A minibinder against a lactoylglutathione lyase-related protein from Ralstonia solanacearum

The binder covers the face of a β-sheet on the target, a Ralstonia solanacearum enzyme related to lactoylglutathione lyase, together with neighbouring loops. The surface mixes aromatic, greasy and charged side chains, and the 79-residue binder meets it mainly with its own strands. All structures and outcomes here are computed rather than measured, so real binding may differ.

Target sequence: MASVINWFEIPTADFPRAVTFYEHVFDTRLKQEDMGELRMGVFPAGETTVHGALVHGQGFAPSDRGSVLYLNAPDLDTVLERVNGNGGQCVFGPMTLPDHMGRIAHIVDTEGNRIGLHEPDATTQAYLLQP

Starting binder: GLREKRYTADGNLVVELFNARGQAVAVGVLDKAGYLHVVARHPRTGRQALSAFLVEDRSPEAVARASEREAELLLEALR

Backbone model:
Amino acid sequence: MASVINWFEIPTADFPRAVTFYEHVFDTRLKQEDMGELRMGVFPAGETTVHGALVHGQGFAPSDRGSVLYLNAPDLDTVLERVNGNGGQCVFGPMTLPDHMGRIAHIVDTEGNRIGLHEPDATTQAYLLQP
Amino acid sequence: GLREKRYTADGNLVVELFNARGQAVAVGVLDKAGYLHVVARHPRTGRQALSAFLVEDRSPEAVARASEREAELLLEALR
Repeated sequence: MASVINWFEIPTADFPRAVTFYEHVFDTRLKQEDMGELRMGVFPAGETTVHGALVHGQGFAPSDRGSVLYLNAPDLDTVLERVNGNGGQCVFGPMTLPDHMGRIAHIVDTEGNRIGLHEPDATTQAYLLQP
Repeated sequence: GLREKRYTADGNLVVELFNARGQAVAVGVLDKAGYLHVVARHPRTGRQALSAFLVEDRSPEAVARASEREAELLLEALR
């Protein structure tokens, strides 16, 4: 079954700053691409998972309003420490949810976007990561 | 309908939602900034979907109804 979300985009005002933030916070490398008047930093993802990117260009303005994108944070405490250490701010949580629903937090990134973070429950993480 | 259970944790209103079989399938949490966080979990696969949005009416009944409406949408997406 395919996800309703096909592709996500996170707008950036300062593209190098945003790339540095997300690479450090998620301990990853973004693939940087020029797409005409847009610059993109594509998150690594598996073949069957939702893909997405940081985007810089006309019409892409960071905002703390509207829909909230939730990013996977299997080690939420570590991710939040990196958010704080790299110019972002945790504005809600971390909060443990009942019923094996994991933990959640909201942050504001270096660009001003409000972003959700979700840590799946430890039992769910182990199950989903099985080969 | 979903069945509900409400309480406060750390000053945040929590709405737990259960299906007809009594399985917990979603939770809504109202934070102090007025965001309602809704997390749904498929009872068989454990797949989850999440949403958060600002709410104007922060009364417990309004929050419970908003949580239920959003949970139903998220559970449909997880179907």

Each round changes the binder and is compared with the best design so far, initially the starting one.

Round 1 makes A52I in the binder's fifth strand, where alanine rests against the target's Val68 and Tyr70. The variant comes out behind in the prediction. It has no reliable placement on the target, perhaps because a branched side chain needs more room than this spot offers.

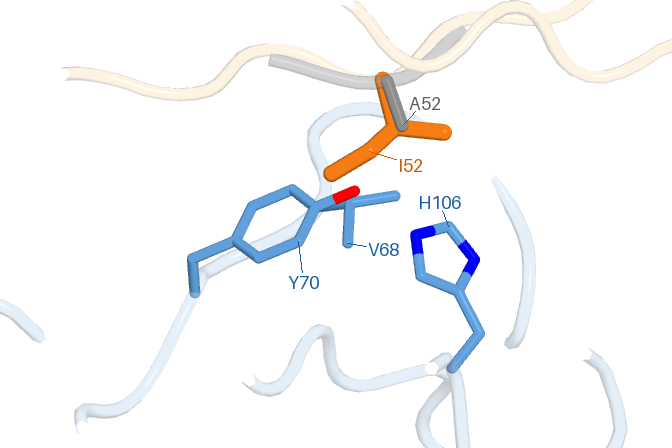
A52I overlaid on the earlier pose near target Val68, Tyr70 and His106, with the old side chain gray, the new one orange and target residues blue. In every panel, a dashed line is a polar contact in that particular model; the text goes by what most predictions agree on, which may be fewer bonds.

Round 2 combines L50Y and A52F on that strand. Leu50 lies against the target's Tyr70 and His118, and Ala52 against Val68 and Tyr70. The pair also falls behind, with its docking uncertain. Two added rings may crowd the sheet, though their effects cannot be separated.

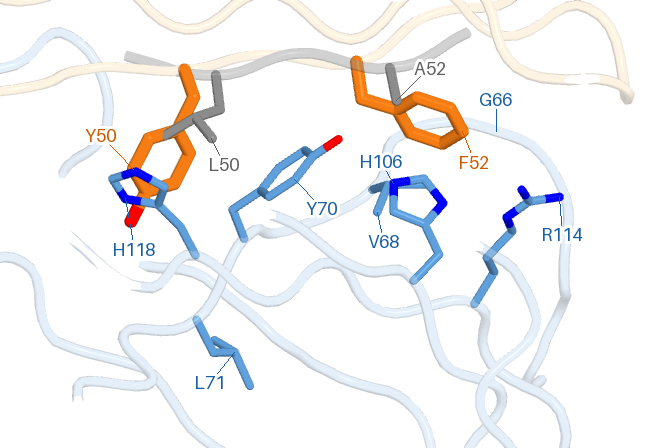
L50Y and A52F near target Val68, Tyr70 and His118.

Round 3 pairs A26V with H37M. Ala26 only grazes the target's Met101, while His37, in the fourth strand, hydrogen-bonds to Tyr70 and His106 and touches Phe92 and Ile104. The prediction puts this variant behind and cannot place it with confidence. Methionine cannot replace those hydrogen bonds, but the valine may also contribute.

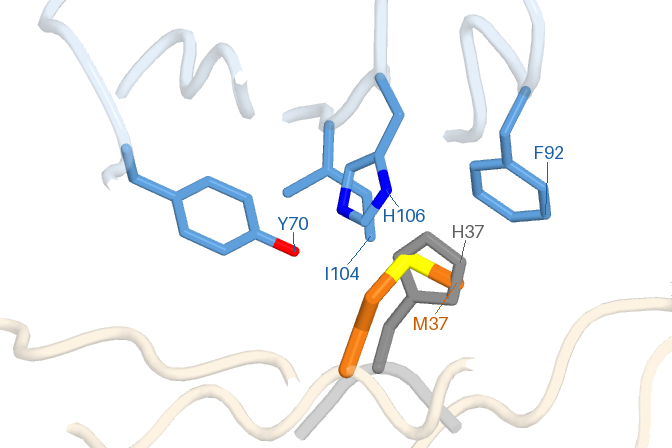
H37M among target Tyr70, Phe92, Ile104 and His106.

Round 4 tries R79Y at the binder's C-terminus, where arginine brushes the target's Met1. It comes out about level and is not kept. The tyrosine finds no lasting contact, suggesting that this end matters little to the interface.

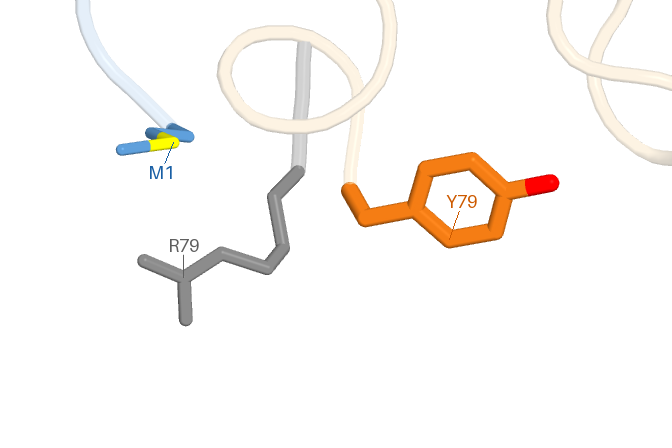
R79Y with target Met1.

In round 5, E16A removes a second-strand glutamate that leans on the target's Pro98 and sits near the like-charged Asp99. The design comes out behind, without a well-defined binding position. The proline contact, or a role in the binder's own fold, may outweigh any relief from repulsion.

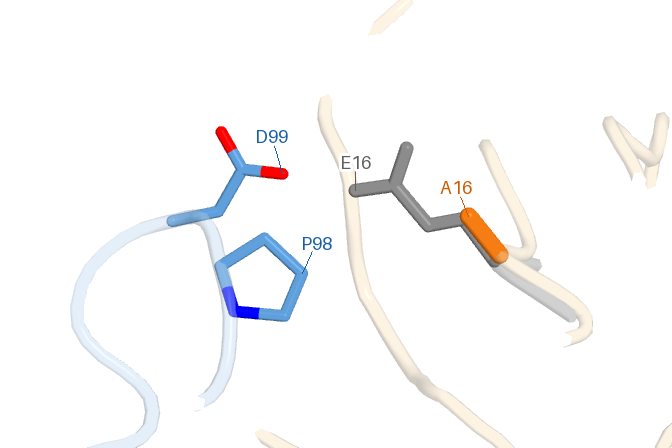
E16A beside target Pro98 and Asp99.

Round 6 introduces A9K and A24K. Ala9, in the first strand, hardly reaches the target's Met95, and Ala24, in a loop, touches Asp99. This pair lands behind in the prediction, and no dependable complex emerges. Lysine might seem to suit the aspartate, but either long side chain could be hard to accommodate.

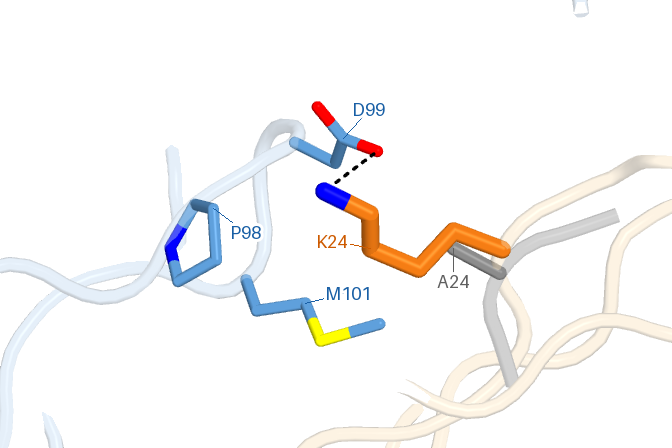
A24K near target Pro98, Asp99 and Met101.

Round 7 joins H37N with Q48Y. His37 hydrogen-bonds to the target's Tyr70 and His106, while Gln48, in the fifth strand, bonds to the Met101 backbone and touches Met101 and His118. The variant comes out far ahead in the prediction, and both substitutions are carried forward.

Asn37 preserves both hydrogen bonds and the Ile104 contact but leaves Phe92. Tyr48 lies against the target's Met101, His118, Pro120 and Leu128, and hydrogen-bonds to Thr124 and the backbones of His100 and Asp121. Binder Val27 loses touch with Leu97. A ring with a polar tip plausibly suits this partly greasy, partly polar recess, although the round cannot divide the credit.

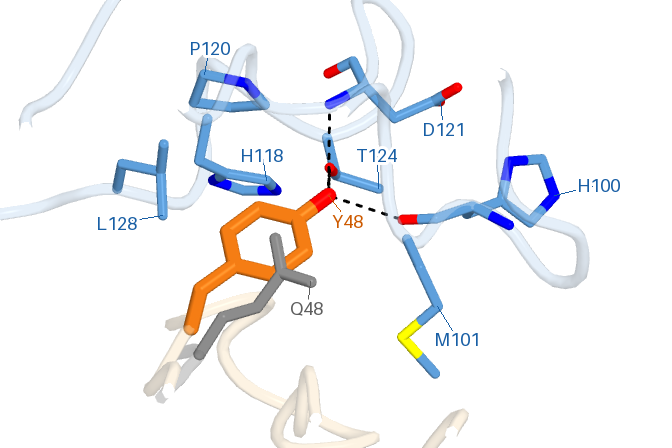
Q48Y among target His100, Met101, His118, Pro120, Asp121, Thr124 and Leu128.

Round 8 makes D31E in the third strand, where aspartate touches the target's Phe92 and forms a salt bridge with Arg114. It comes out ahead and is kept. Glutamate holds the same partners, while binder Asn12 gains a contact with Met95 and Val27 regains Leu97. The extra reach may let the salt bridge form while the neighbouring strands settle closer.

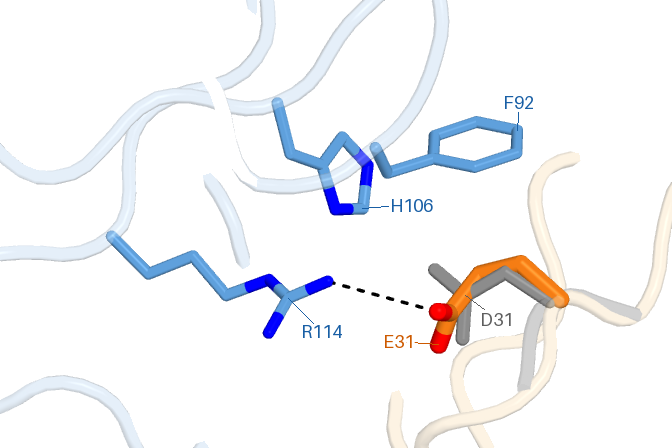
D31E with target Phe92, His106 and Arg114.

Round 9 tests Y48R, replacing the ring that meets the target's Met101, His118 and Pro120. The prediction places it far behind. Arginine forms a salt bridge with Asp121 and still bonds to His100 and Thr124, but the ring's packing is gone, as is binder Ala52's backbone hydrogen bond to Val68. Filling this recess appears to matter more than pairing charges.

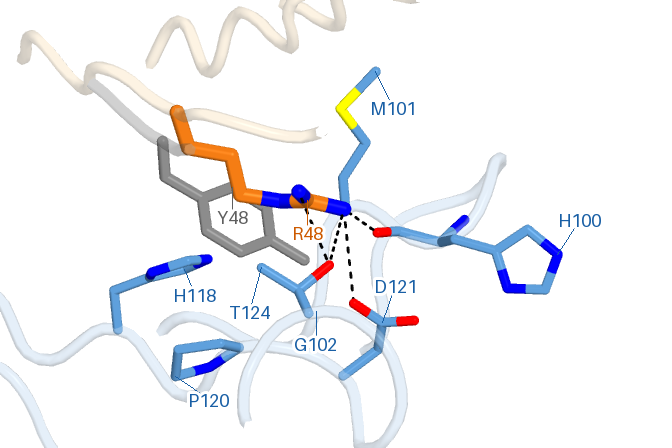
Y48R near target His100, Met101, His118, Pro120, Asp121 and Thr124.

Round 10 makes V27I in the third strand, where valine nestles against the target's Leu97, Pro98 and Met101. The result is far behind. Isoleucine keeps Pro98 and Met101 but loses Leu97, and the binder's Asn12 and Val39 part from Met95 and Met101 respectively. One extra carbon may be enough to prop this loop away.

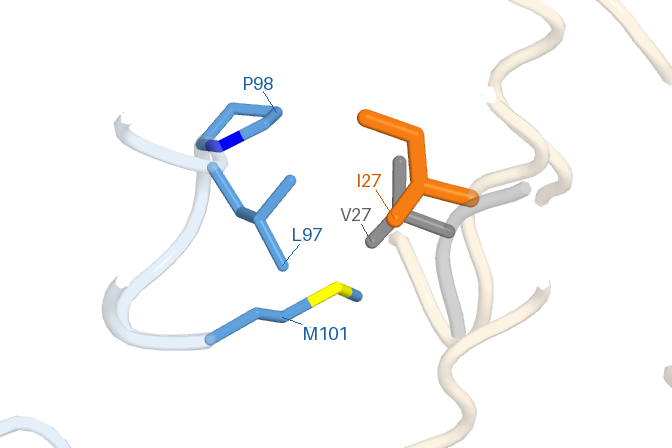
V27I against target Leu97, Pro98 and Met101.

Next door, round 11 applies A26G to an alanine that just skims the target's Met101. This comes out behind in the prediction. Glycine is equally marginal to the interface, but binder Asn12 and Val27 lose Met95 and Leu97. A more flexible strand may hold these contacts less well.

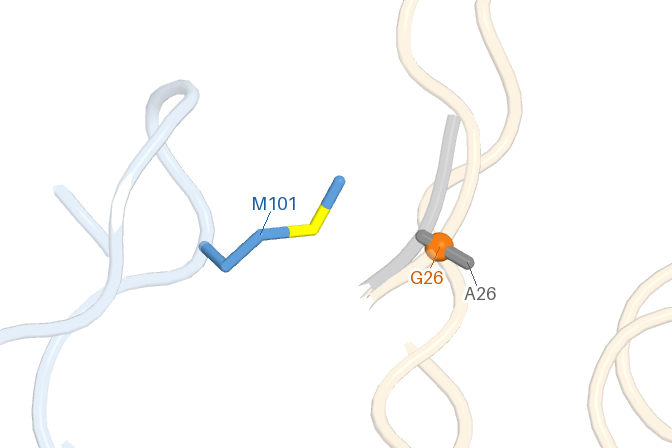
A26G near target Met101.

Round 12 combines V29P and R41Y. Val29, in the third strand, touches the target's Met95, and Arg41, in the fourth, lies along His100 and Met101. The pair finishes far behind, with no trustworthy binding arrangement. Proline lacks the backbone NH used in strand pairing and could disturb the sheet, but the tyrosine's share is unknown.

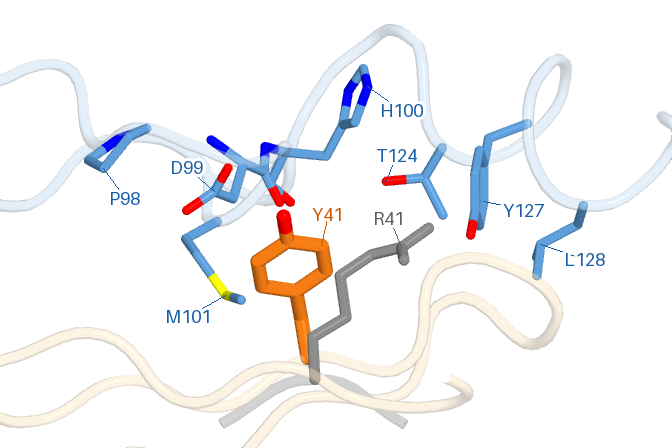
R41Y overlaid on the earlier pose near target His100, Met101 and Thr124.

Round 13 changes the same valine alone with V29L, again at the contact with the target's Met95. It too comes out far behind. Leucine reaches Phe92 and Leu97 as well as Met95, yet binder Asn12 and Val27 lose their hold on Met95 and Leu97. The larger side chain seems to gain contacts at its neighbours' expense, and valine also favors strands more strongly.

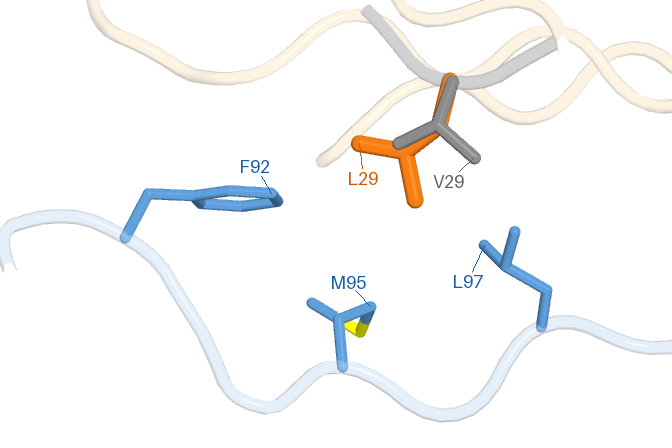
V29L with target Phe92, Met95 and Leu97.

In round 14, N37H restores histidine where asparagine bonds to the target's Tyr70 and His106 and touches Ile104. The prediction leaves it far behind. Histidine makes the same hydrogen bonds and adds packing against Phe92 and His106, but binder Tyr35 loses Val68 and His106, and Asn12 loses Met95. This isolates a benefit of asparagine, probably that it satisfies the polar partners with less bulk.

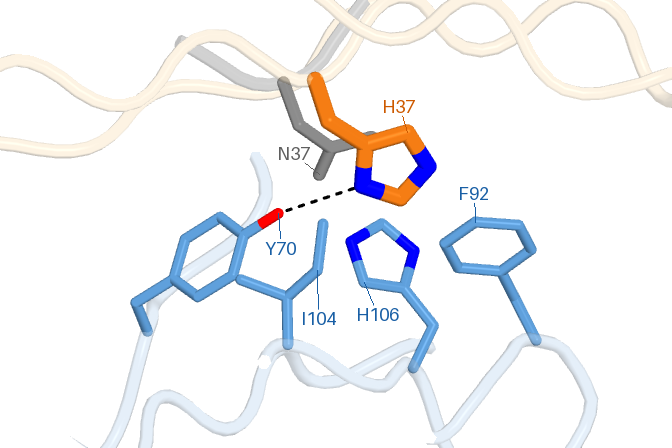
N37H among target Tyr70, Phe92, Ile104 and His106.

Round 15 tries L50Y by itself, where leucine sits against the target's Tyr70 and His118. The variant comes out far behind. Tyrosine retains both contacts and adds a hydrogen bond to His118, while binder Ala52 comes away from Tyr70. As round 2 suggested, a ring here may hold the sheets apart.

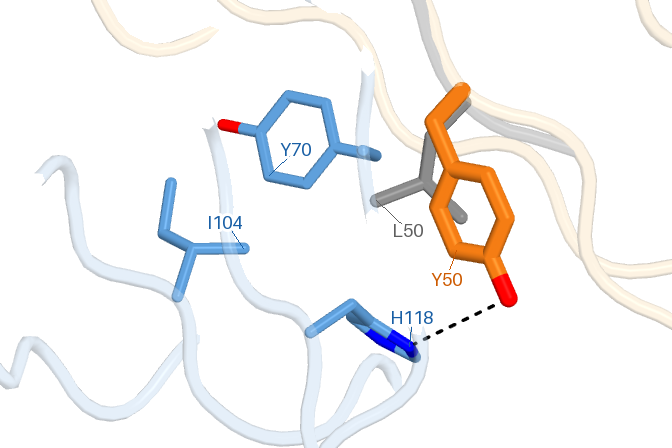
L50Y with target Tyr70, Ile104 and His118.

Round 16 makes A52K. The alanine touches the target's Val68 and Tyr70, and its backbone hydrogen-bonds to that of Val68. Lysine puts the design far behind in the prediction and leaves its position unresolved. Together with the isoleucine and phenylalanine variants, this suggests that the backbones approach too closely for a large side chain.

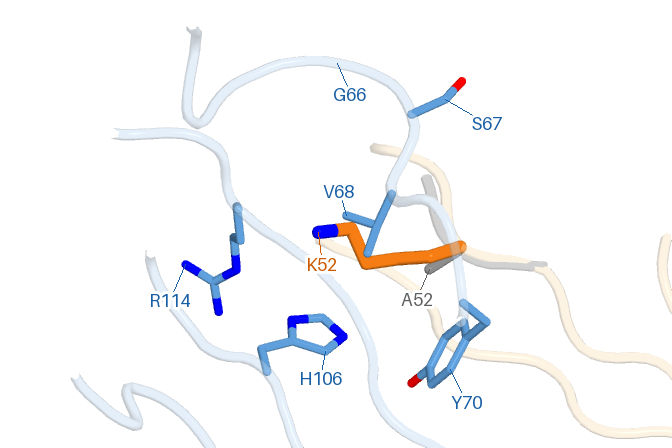
A52K overlaid on the earlier pose near target Val68, Tyr70 and Arg114.

Round 17 places A77D in the binder's helix, at an alanine with no consistent target contact. It comes out ahead and is carried forward. Aspartate makes only glancing contact with the target's Met1, Ser3 and Val4, which does not explain the gain.

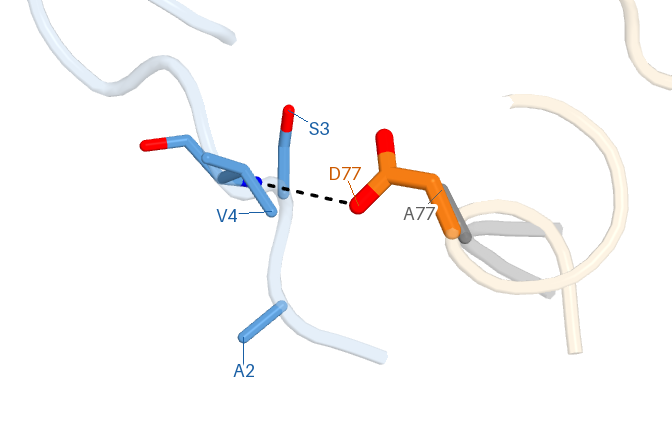
A77D near target Ala2, Ser3 and Val4.

Round 18 pairs E31V with R41I. Glu31 touches the target's Phe92 and forms the Arg114 salt bridge, while Arg41 lies along His100 and Met101 and hydrogen-bonds to Thr124. The combination comes out far behind, with no convincing docked structure. Neither hydrophobic replacement can supply the polar interaction it removes, so either or both may be responsible.

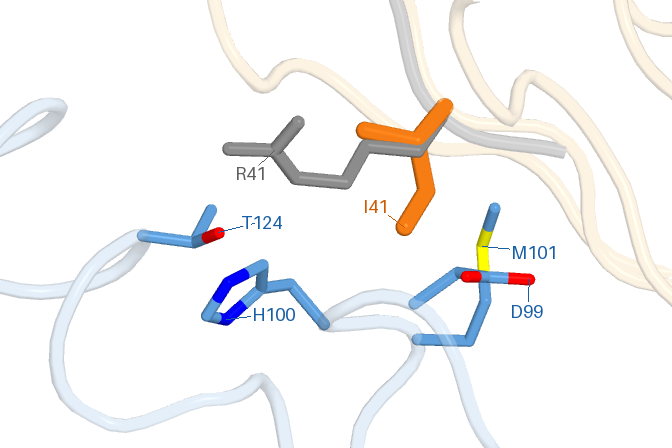
R41I overlaid on the earlier pose near target His100, Met101 and Thr124.

The best design overall is the one from round 17, carrying D31E, H37N, Q48Y and A77D. It comes out far ahead of the start in the prediction, with a confidently modelled interface.

Final binder: GLREKRYTADGNLVVELFNARGQAVAVGVLEKAGYLNVVARHPRTGRYALSAFLVEDRSPEAVARASEREAELLLEDLR

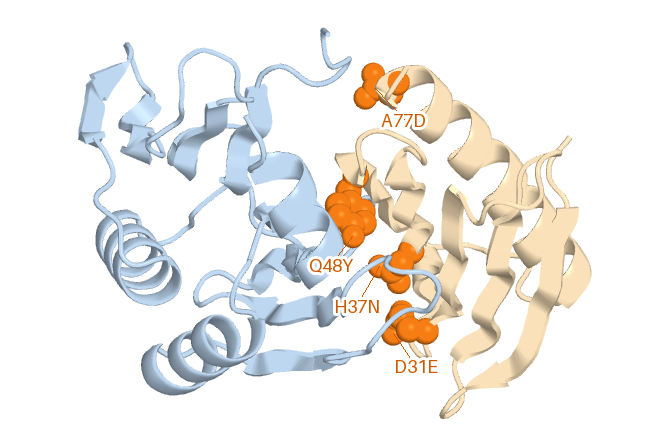
The whole final complex, with the target pale blue, the binder pale orange and side chains that differ from the start as orange spheres.

For this target, the predictions favor a close-fitting sheet with a few well-placed polar groups. Binder position 37 suits a compact hydrogen-bonding asparagine facing the target's Tyr70 and His106. Position 48 suits tyrosine, which packs by Met101, His118 and Pro120 and bonds to the surrounding polar groups. At position 31, glutamate serves the target's Arg114 better than aspartate. The binder's Val27 and Val29 fit the greasy stretch formed by Met95, Leu97, Pro98 and Met101, while its Leu50 and Ala52 lie against Tyr70.

The predictions also favor retaining the binder's Glu16 and Ala26 and adding Asp77, for less clear reasons. Arg41 appears worth keeping, though it is only ever changed alongside another residue. The main thing to avoid is extra bulk at positions 27, 29, 37, 50 and 52, since an added contact or hydrogen bond can cost contacts elsewhere in the modelled interface.